The target is the DUF952 domain-containing protein from Cyanophyceae, and the binder is a nanobody; both chains are numbered sequentially.

Target sequence: MLFHIVESTNWAAAKERGMYEPDSLAAEGFIHLSKEQQVSGTVERFYKGRSDLVILEIDPKLLQASLCYDQVPGHGVFPHLYGPLNLEAVVRVWTIDSFFDSLNQHK

Starting nanobody: QVQLQESGGGLVQAGGSLRLSCAKSGRDSSSYNMGWFRQAPGKEREFVAAIILIGDRTNYADSVKGRFTILRDKGMNTAYLQMNSLEPEDTAVYYCAAVEPGGSFSRNSAFWGQGTQVTVSS

Backbone model:
């Protein structure tokens, strides 16, 4: 499973539109995703202390756009989605707290 | 802490040119993705141009493609926006943005400048 961190209001707007196309897709050419083990680092670097976020759990087999694993200089290999996120690929939505509580219960 | 300082805005006649500069200071890192956004009165902020470290790629909004060029000073933390063939519709406050690799250009995960006004008169 892959993961994406997004503001709750932006996710709500995407559900109304039927597709997720963040501004960063236009700017960067891709949507930044995380492997499970990368979510903690991404929250710490960019989203520390935020409560207005959700984490999208994504099945990569259901993605319509091209998925590539790109070297991010100084930070390792990350999954990048080169196009819009089709909502059928989102299989679960977590709060930040519920996501990390789930990880801690699995040791 | 990263700080961004825009410069080079001003008043210009339609068909003219301007070059915006954005100097990044604070943390000593040359690996930031950098971009330009703009906001006209009564409109939402919109993407203009970005330069991305992965593949040294550039991206442009369709409305500026062929007229604007984003450039970066290698080893220096400065991005430029060369704006040619300016039109009155390009009038806006232009904001520089910088984000660490792995982050996204968003209000909360990027660093933003204070903005510089560009006014294109007919």
């Amino acid at each position: 499973m892959l993961f994406h961190i997004v503001e709750s209001t932006n996710w709500a707007a995407a559900k109304e539109r039927g597709m997720y196309e963040p501004d960063s897709l236009a700017a960067e050419g891709f949507i930044h995703l995380s492997k499970e083990q990368q979510v903690s680092g991404t929250v710490e670097r960019f989203y520390k202390g935020r409560s207005d976020l959700v984490i999208l759990e994504i099945d990569p087999k259901l993605l319509q756009a091209s998925l590539c694993y790109d070297q991010v200089p100084g930070h390792g290999v990350f999954p990048h989605l080169y196009g819009p996120l089709n909502l059928e690929a989102v299989v679960r939505v977590w709060t930040i707290d519920s996501f990390f509580d789930s990880l801690n219960q699995h040791k | 802490q990263v700080q961004l300082q825009e410069s080079g805005g001003g008043l210009v006649q339609a068909g003219g040119s301007l070059r915006l500069s954005c100097a990044k200071s604070g943390r000593d890192s040359s690996s930031y993705n950098m971009g330009w956004f703009r906001q006209a009165p009564g409109k939402e902020r919109e993407f203009v141009a970005a330069i991305i470290l992965i593949g040294d790629r550039t991206n442009y909004a369709d409305s500026v493609k062929g007229r604007f060029t984003i450039l970066r000073d290698k080893g220096m933390n400065t991005a430029y926006l060369q704006m040619n063939s300016l039109e009155p519709e390009d009038t806006a406050v232009y904001y520089c943005a910088a984000v660490e690799p792995g982050g996204s250009f968003s209000r909360n995960s990027a660093f933003w400048g204070q903005g510089t006004q560009v006014t294109v008169s007919s």

Everything that follows is computed, not measured: the structures are models, and each outcome comes from how a structure prediction model rated the interface, with no binding assay behind it.

The first trial combined I52E and R57G, and the predicted verdict on the pair was reduced binding. In the template, meaning the best design so far, Ile52 in CDR2 rested against the target's Glu28, and Arg57, also in CDR2, lightly touched the target's Glu28, Phe30 and Tyr82. Neither new residue was placed reliably in the model. A likely reason is charge: Glu52 brought a negative group towards Glu28 while the glycine removed a positive one. The two effects cannot be separated, and the template stayed as it was.

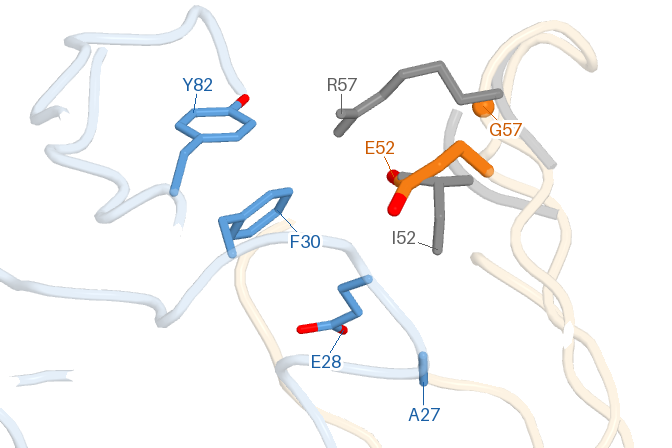
I52E and R57G laid onto the earlier design's pose, with the old side chains in gray, the new ones in orange and the target's Ala27, Glu28, Phe30 and Tyr82 in blue. These views use one predicted model apiece and draw its polar contacts as dashes; some don't hold up in repeat predictions, and the text doesn't count them.

The second trial paired N59M in CDR2 with S104H in CDR3. Carrying both, the binder was predicted to form a weaker interaction with the target than the template did. The Asn59 side chain had hydrogen-bonded to the backbone of the target's Ala27 and lain against that residue, while Ser104 made slight contact with the target's Ser24, Glu28 and His32. The model gave no dependable position for either replacement. Methionine cannot offer asparagine's hydrogen bond, which probably contributed, though the histidine may have mattered too. Neither substitution was kept.

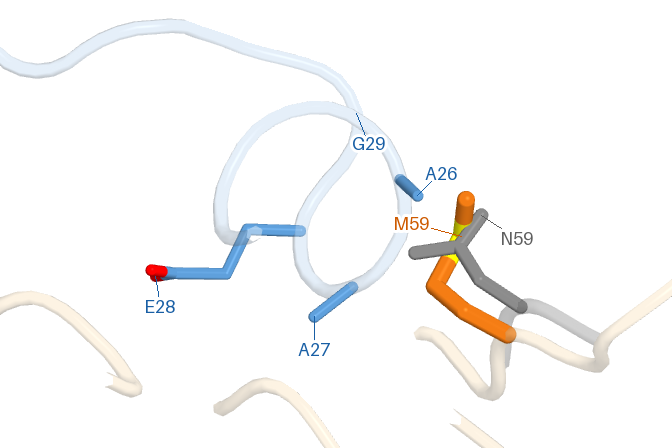
N59M beside the target's Ala26, Ala27, Glu28 and Gly29.

Trial three made three substitutions, R57K, S104I and S109N. All told, the variant was predicted to bind the target more weakly. Arg57 and Ser104 had only light contacts, the former with the target's Glu28, Phe30 and Tyr82, the latter with its Ser24, Glu28 and His32; Ser109, in CDR3, sat against the target's Phe46. The new side chains could not be placed with confidence. Lysine keeps arginine's positive charge, so loss of charge does not explain this result, and the contacts do not show which substitution was responsible. The template was unchanged.

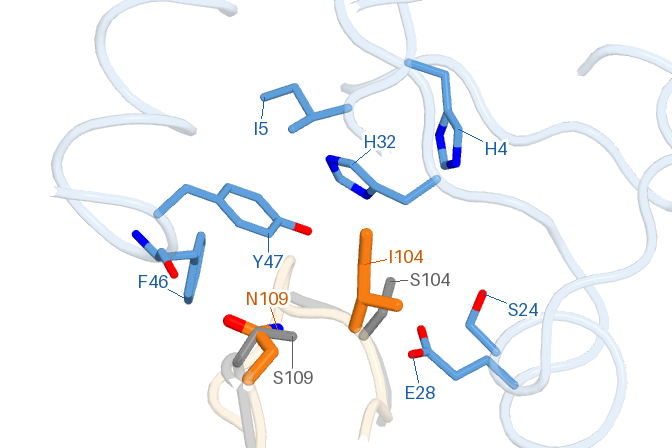
S104I and S109N, with the target's His4, Ile5, Ser24, Glu28, His32, Phe46 and Tyr47.

The fourth trial tested R57F alone. Its expected effect on affinity was detrimental. Arg57 still made only light contact with the target's Glu28, Phe30 and Tyr82, and the phenylalanine had no trustworthy position in the model. Phenylalanine is bulky and aromatic but uncharged, so the loss of a positive charge near Glu28 is a reasonable explanation. Arg57 was retained.

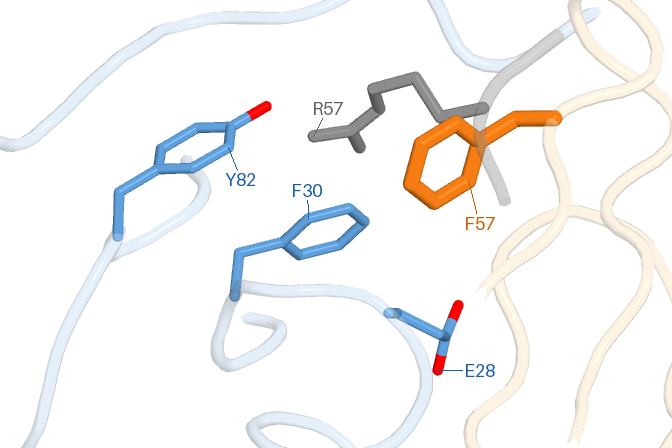
R57F near the target's Glu28, Phe30 and Tyr82.

Next came N108I, a single substitution in CDR3, and the predicted verdict was improved binding. Asn108 had touched only the target's Arg50; Ile108 lay against Glu7, Tyr47 and Arg50. Elsewhere, the binder's Phe37 now met the target's Asp23, its Ile54 met Pro73, and the backbone of its Gly103 hydrogen-bonded to His32. The larger nonpolar side chain probably filled this patch better than asparagine had. N108I was carried forward into the template.

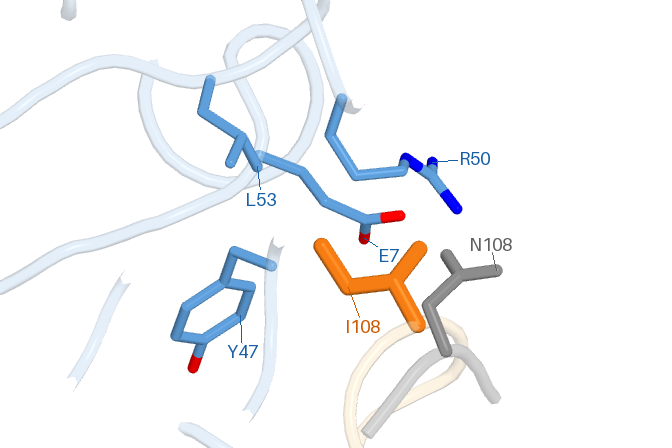
N108I facing the target's Glu7, Tyr47, Arg50 and Leu53.

The sixth trial put tyrosine at two positions, I52Y and G102Y. Carrying them, the binder was predicted to form a far weaker interaction with the target than the template did. Ile52 had been in contact with the target's Glu28, and the backbone of Gly102, in CDR3, had hydrogen-bonded to its His32. Neither tyrosine was modelled reliably. Two large aromatic rings may have been too bulky for these sites, but the trial does not say which one did the harm. Both were dropped.

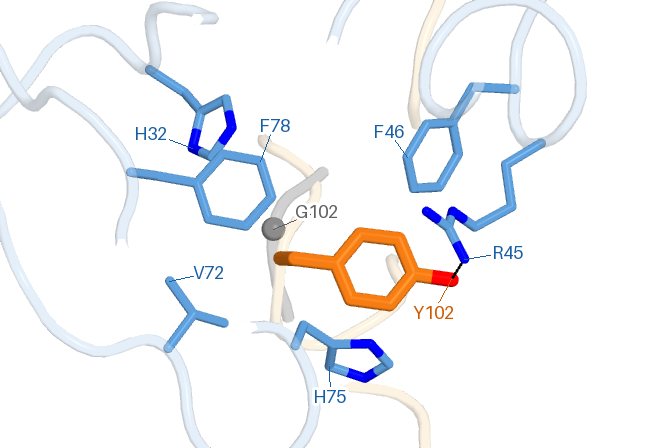
G102Y among the target's His32, Arg45, Phe46, Val72, His75 and Phe78.

Trial seven was A50Q alone, in CDR2. All told, the variant was predicted to bind the target much more weakly. Ala50 had sat directly against the target's Ala27, a contact between two small nonpolar side chains. The longer, polar glutamine had no dependable position, and it was probably a poor match for that site in both size and polarity. Ala50 stayed.

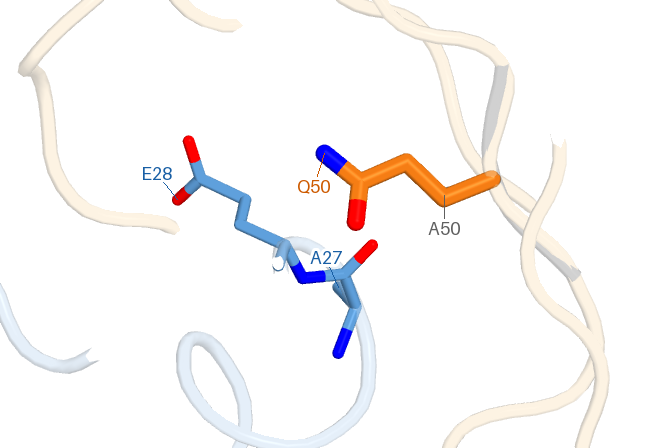
A50Q laid onto the earlier design's pose, with the target's Ala27 and Glu28.

The eighth trial joined R57Y to G103P. The expected effect on affinity was strongly detrimental. Arg57 had lightly touched the target's Glu28 and Phe30, and the backbone of Gly103 had hydrogen-bonded to its His32. Neither new residue could be placed with confidence. Tyrosine gives up the arginine's charge, and proline restricts the backbone, so either could have contributed. The template was unaltered.

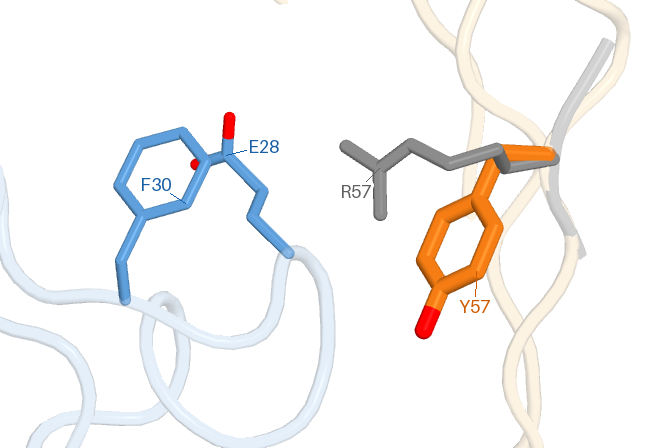
R57Y laid onto the earlier design's pose, near the target's Glu28 and Phe30.

In the ninth trial, V99T, F105Y and R107K were made together in CDR3, and the predicted verdict was reduced binding. Phe105 had rested on the target's Ala27 and Glu28; Tyr105 kept only Ala27. Val99 had grazed the target's Phe46 and Arg107 its Glu7, and neither replacement held a steady contact. The backbone hydrogen bonds from Gly102 and Gly103 to His32 also disappeared. Those combined losses fit the outcome without singling out one substitution. None was adopted.

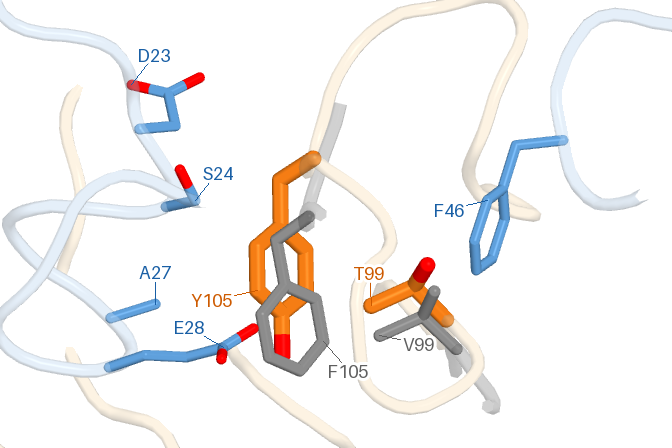
F105Y and V99T, with the target's Asp23, Ser24, Ala27, Glu28 and Phe46.

The tenth trial returned to position 105 with F105L alone. Carrying it, the binder was predicted to form an interaction with the target about equal to the template's. Leu105 kept the contact with Ala27, and its backbone hydrogen-bonded to Glu28 where the phenylalanine side chain had lain against that residue. Val99 also settled on the target's Phe46. Leucine is nonpolar like phenylalanine, which may be why little changed. Phe105 remained in the template.

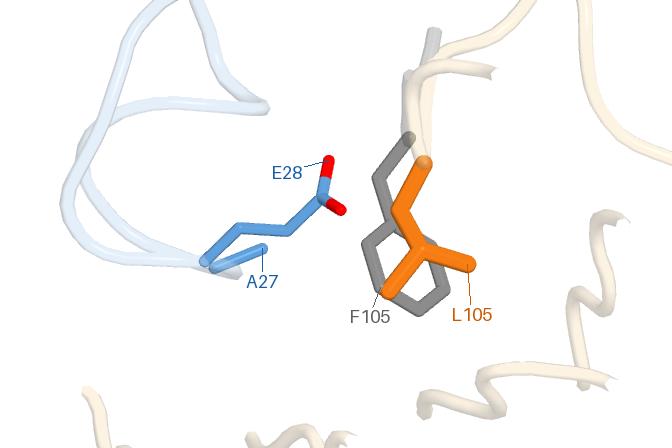
F105L beside the target's Ala27 and Glu28.

Trial eleven introduced two phenylalanines, I52F and I108F. All told, the variant was predicted to bind the target more weakly. Ile52 had contacted the target's Glu28, and Ile108 its Glu7, Tyr47 and Arg50; neither phenylalanine had a reliable position. Both positions stayed nonpolar, so polarity is not the issue, and the greater bulk may be. The isoleucines were kept.

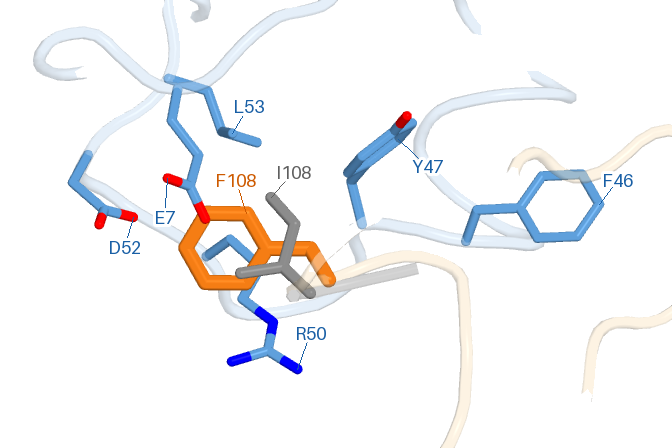
I108F near the target's Glu7, Phe46, Tyr47, Arg50, Asp52 and Leu53.

The twelfth trial combined G102L and S104G in CDR3, and the expected effect on affinity was beneficial. Leu102 preserved the backbone hydrogen bond to the target's His32 and added side-chain contact with Phe46, His75 and Phe78. Gly104 still lightly touched Ser24, Glu28 and His32, and the backbone of Phe105 gained a hydrogen bond to Glu28. In exchange, Asn59 lost its packing against Ala27, and Pro101 its backbone hydrogen bond to Arg45. New nonpolar contact from the leucine probably helped, although the glycine's share is unknown. Both substitutions entered the template.

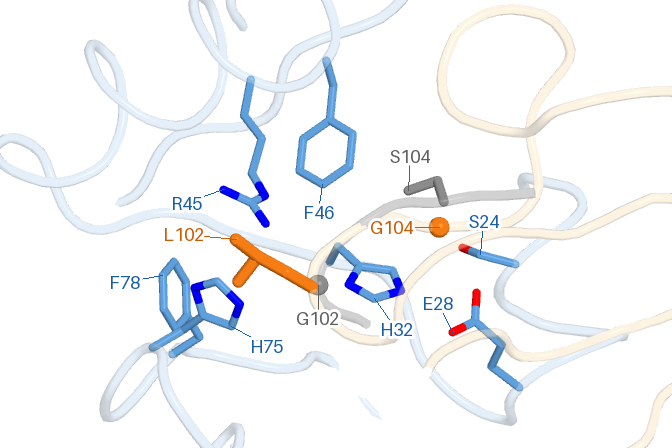
G102L and S104G, with the target's Ser24, Glu28, His32, Arg45, Phe46, His75 and Phe78.

Trial thirteen paired I108L with S109T, and the predicted verdict was improved binding. Leu108 stayed against the target's Glu7, Tyr47 and Arg50 but gave up a contact with its Leu53. Thr109 kept serine's contacts with Phe46 and Tyr47, and the binder's Glu100 moved against the target's Arg45. These are small shifts, and they do not clearly explain the gain. Both substitutions were carried forward.

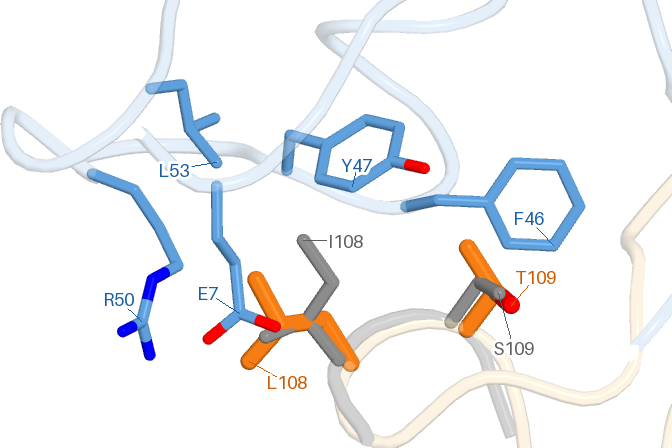
I108L and S109T facing the target's Glu7, Phe46, Tyr47, Arg50 and Leu53.

The fourteenth trial changed three CDR3 positions with G104I, F105D and L108Y. Carrying them, the binder was predicted to form a far weaker interaction with the target than the template did. Phe105 had lain on Ala27 and Glu28 and made backbone hydrogen bonds to Ser24 and Glu28; Leu108 had covered Glu7, Tyr47 and Arg50; Gly104 had touched its neighbors only lightly. No replacement was placed reliably. An aspartate near Glu28 would set like charges together, a plausible part of the problem. All three were discarded.

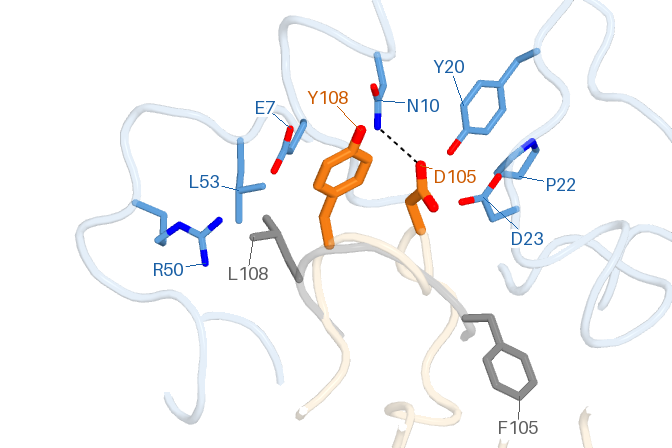
L108Y and F105D, with the target's Glu7, Asn10, Tyr20, Pro22, Asp23, Arg50 and Leu53.

Trial fifteen combined Y32F in CDR1 with G103A and L108I in CDR3. All told, the variant was predicted to bind the target more strongly. Position 32 had no steady contact before or after. Ala103 exchanged glycine's backbone hydrogen bond to His32 for contact with Phe46, while Ile108 held the same three target residues as leucine. Glu100 lost its packing on Arg45, and Thr109 its contact with Phe46. The alanine's added nonpolar surface may have helped, but the trial does not isolate it. All three substitutions joined the template.

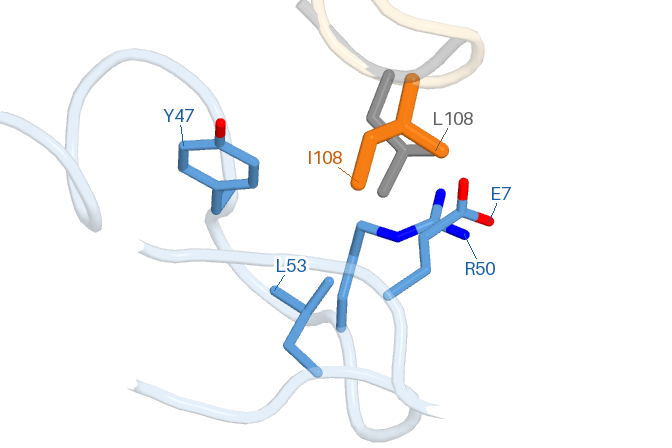
L108I near the target's Glu7, Tyr47, Arg50 and Leu53.

The sixteenth trial made R57G and A103G together, and the expected effect on affinity was strongly detrimental. By now the Arg57 side chain hydrogen-bonded to the backbone of the target's Glu28, and Ala103 lay against its Phe46. Glycine has no side chain to supply either contact, which fits the result, though the two losses cannot be weighed separately. Arg57 and Ala103 stayed.

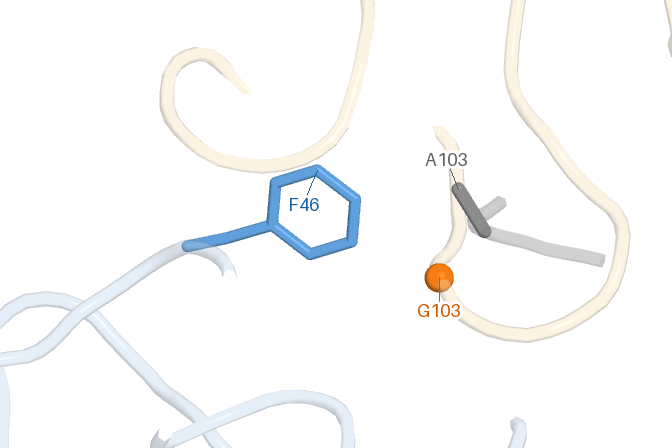
A103G beside the target's Phe46.

Trial seventeen was G104H alone, and the predicted verdict was greatly reduced binding. His104 gained a firmer contact with the target's Ser24, but the backbone hydrogen bond from Leu102 to His32 was lost. The bulkier side chain probably disturbed the loop around it. Gly104 was retained.

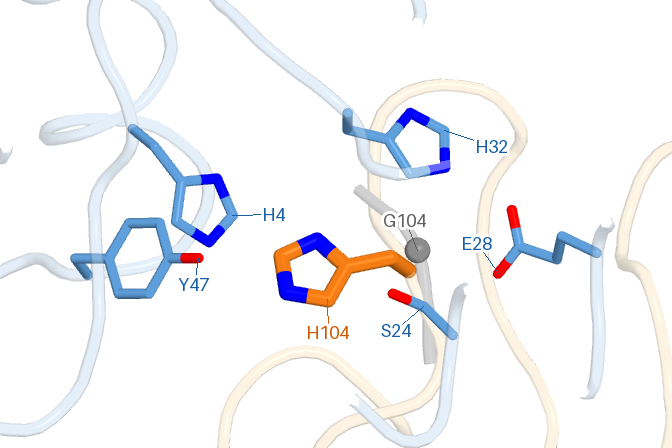
G104H among the target's His4, Ser24, Glu28, His32 and Tyr47.

Trial eighteen made S31T in CDR1 and L53H in CDR2. Carrying both, the binder was predicted to form an interaction that matched the template's. Neither position had a steady target contact before or after, which fits the lack of effect. Neither substitution was adopted.

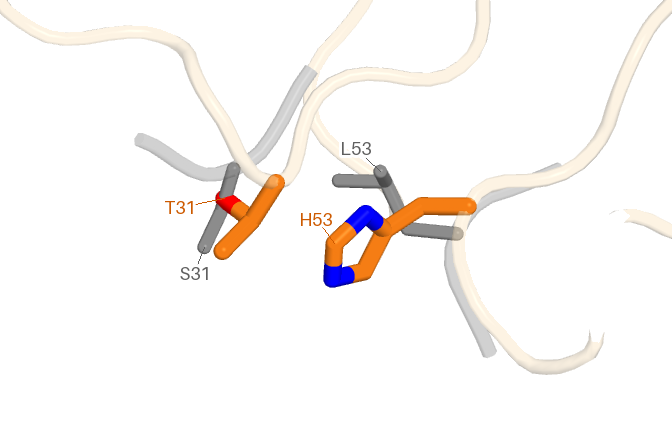
S31T and L53H, with no target residue close enough to be drawn.

The best design overall was therefore the one from trial fifteen, predicted to bind far better than the starting nanobody. It carries Y32F, G102L, G103A, S104G, N108I and S109T.

Final nanobody: QVQLQESGGGLVQAGGSLRLSCAKSGRDSSSFNMGWFRQAPGKEREFVAAIILIGDRTNYADSVKGRFTILRDKGMNTAYLQMNSLEPEDTAVYYCAAVEPLAGFSRITAFWGQGTQVTVSS

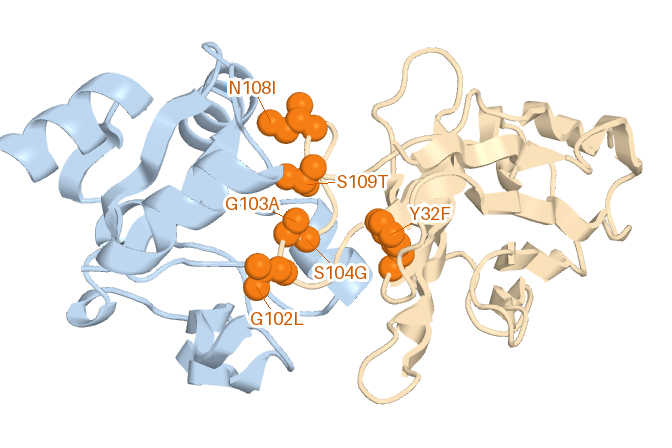
The whole final complex, with the target in pale blue, the binder in pale orange and the side chains that differ from the start as orange spheres.

For this target, the predictions favor a mostly nonpolar CDR3 surface with a few well-placed polar groups around it. Position 108 wants a branched aliphatic side chain against Glu7, Tyr47 and Arg50: isoleucine clearly beat asparagine, the choice between isoleucine and leucine is unsettled, and the aromatic residues appeared only in losing combinations. Leucine at 102 and alanine at 103 suit the area around Phe46, though each arrived with other substitutions. Position 104 should stay small, since histidine alone was strongly unfavorable. Position 105 accepts phenylalanine or leucine; tyrosine and aspartate fared worse, but in company.

In CDR2, alanine at 50 fits closely against Ala27, and glutamine there should be avoided. Arginine at 57 is best kept near Glu28: every replacement lost, although only phenylalanine was tried alone. Isoleucine at 52 and asparagine at 59 also look worth keeping, with the caution that their replacements were never tested singly. The final model adds salt bridges from the binder's Arg45 to the target's Asp23, from Glu100 to Arg45, and from Arg107 to Glu7 and Asp52. These seem sensible to preserve, but the trials did not test them in isolation. Above all, avoid adding negative charge near Glu28 or bulk where the loops sit close to the target.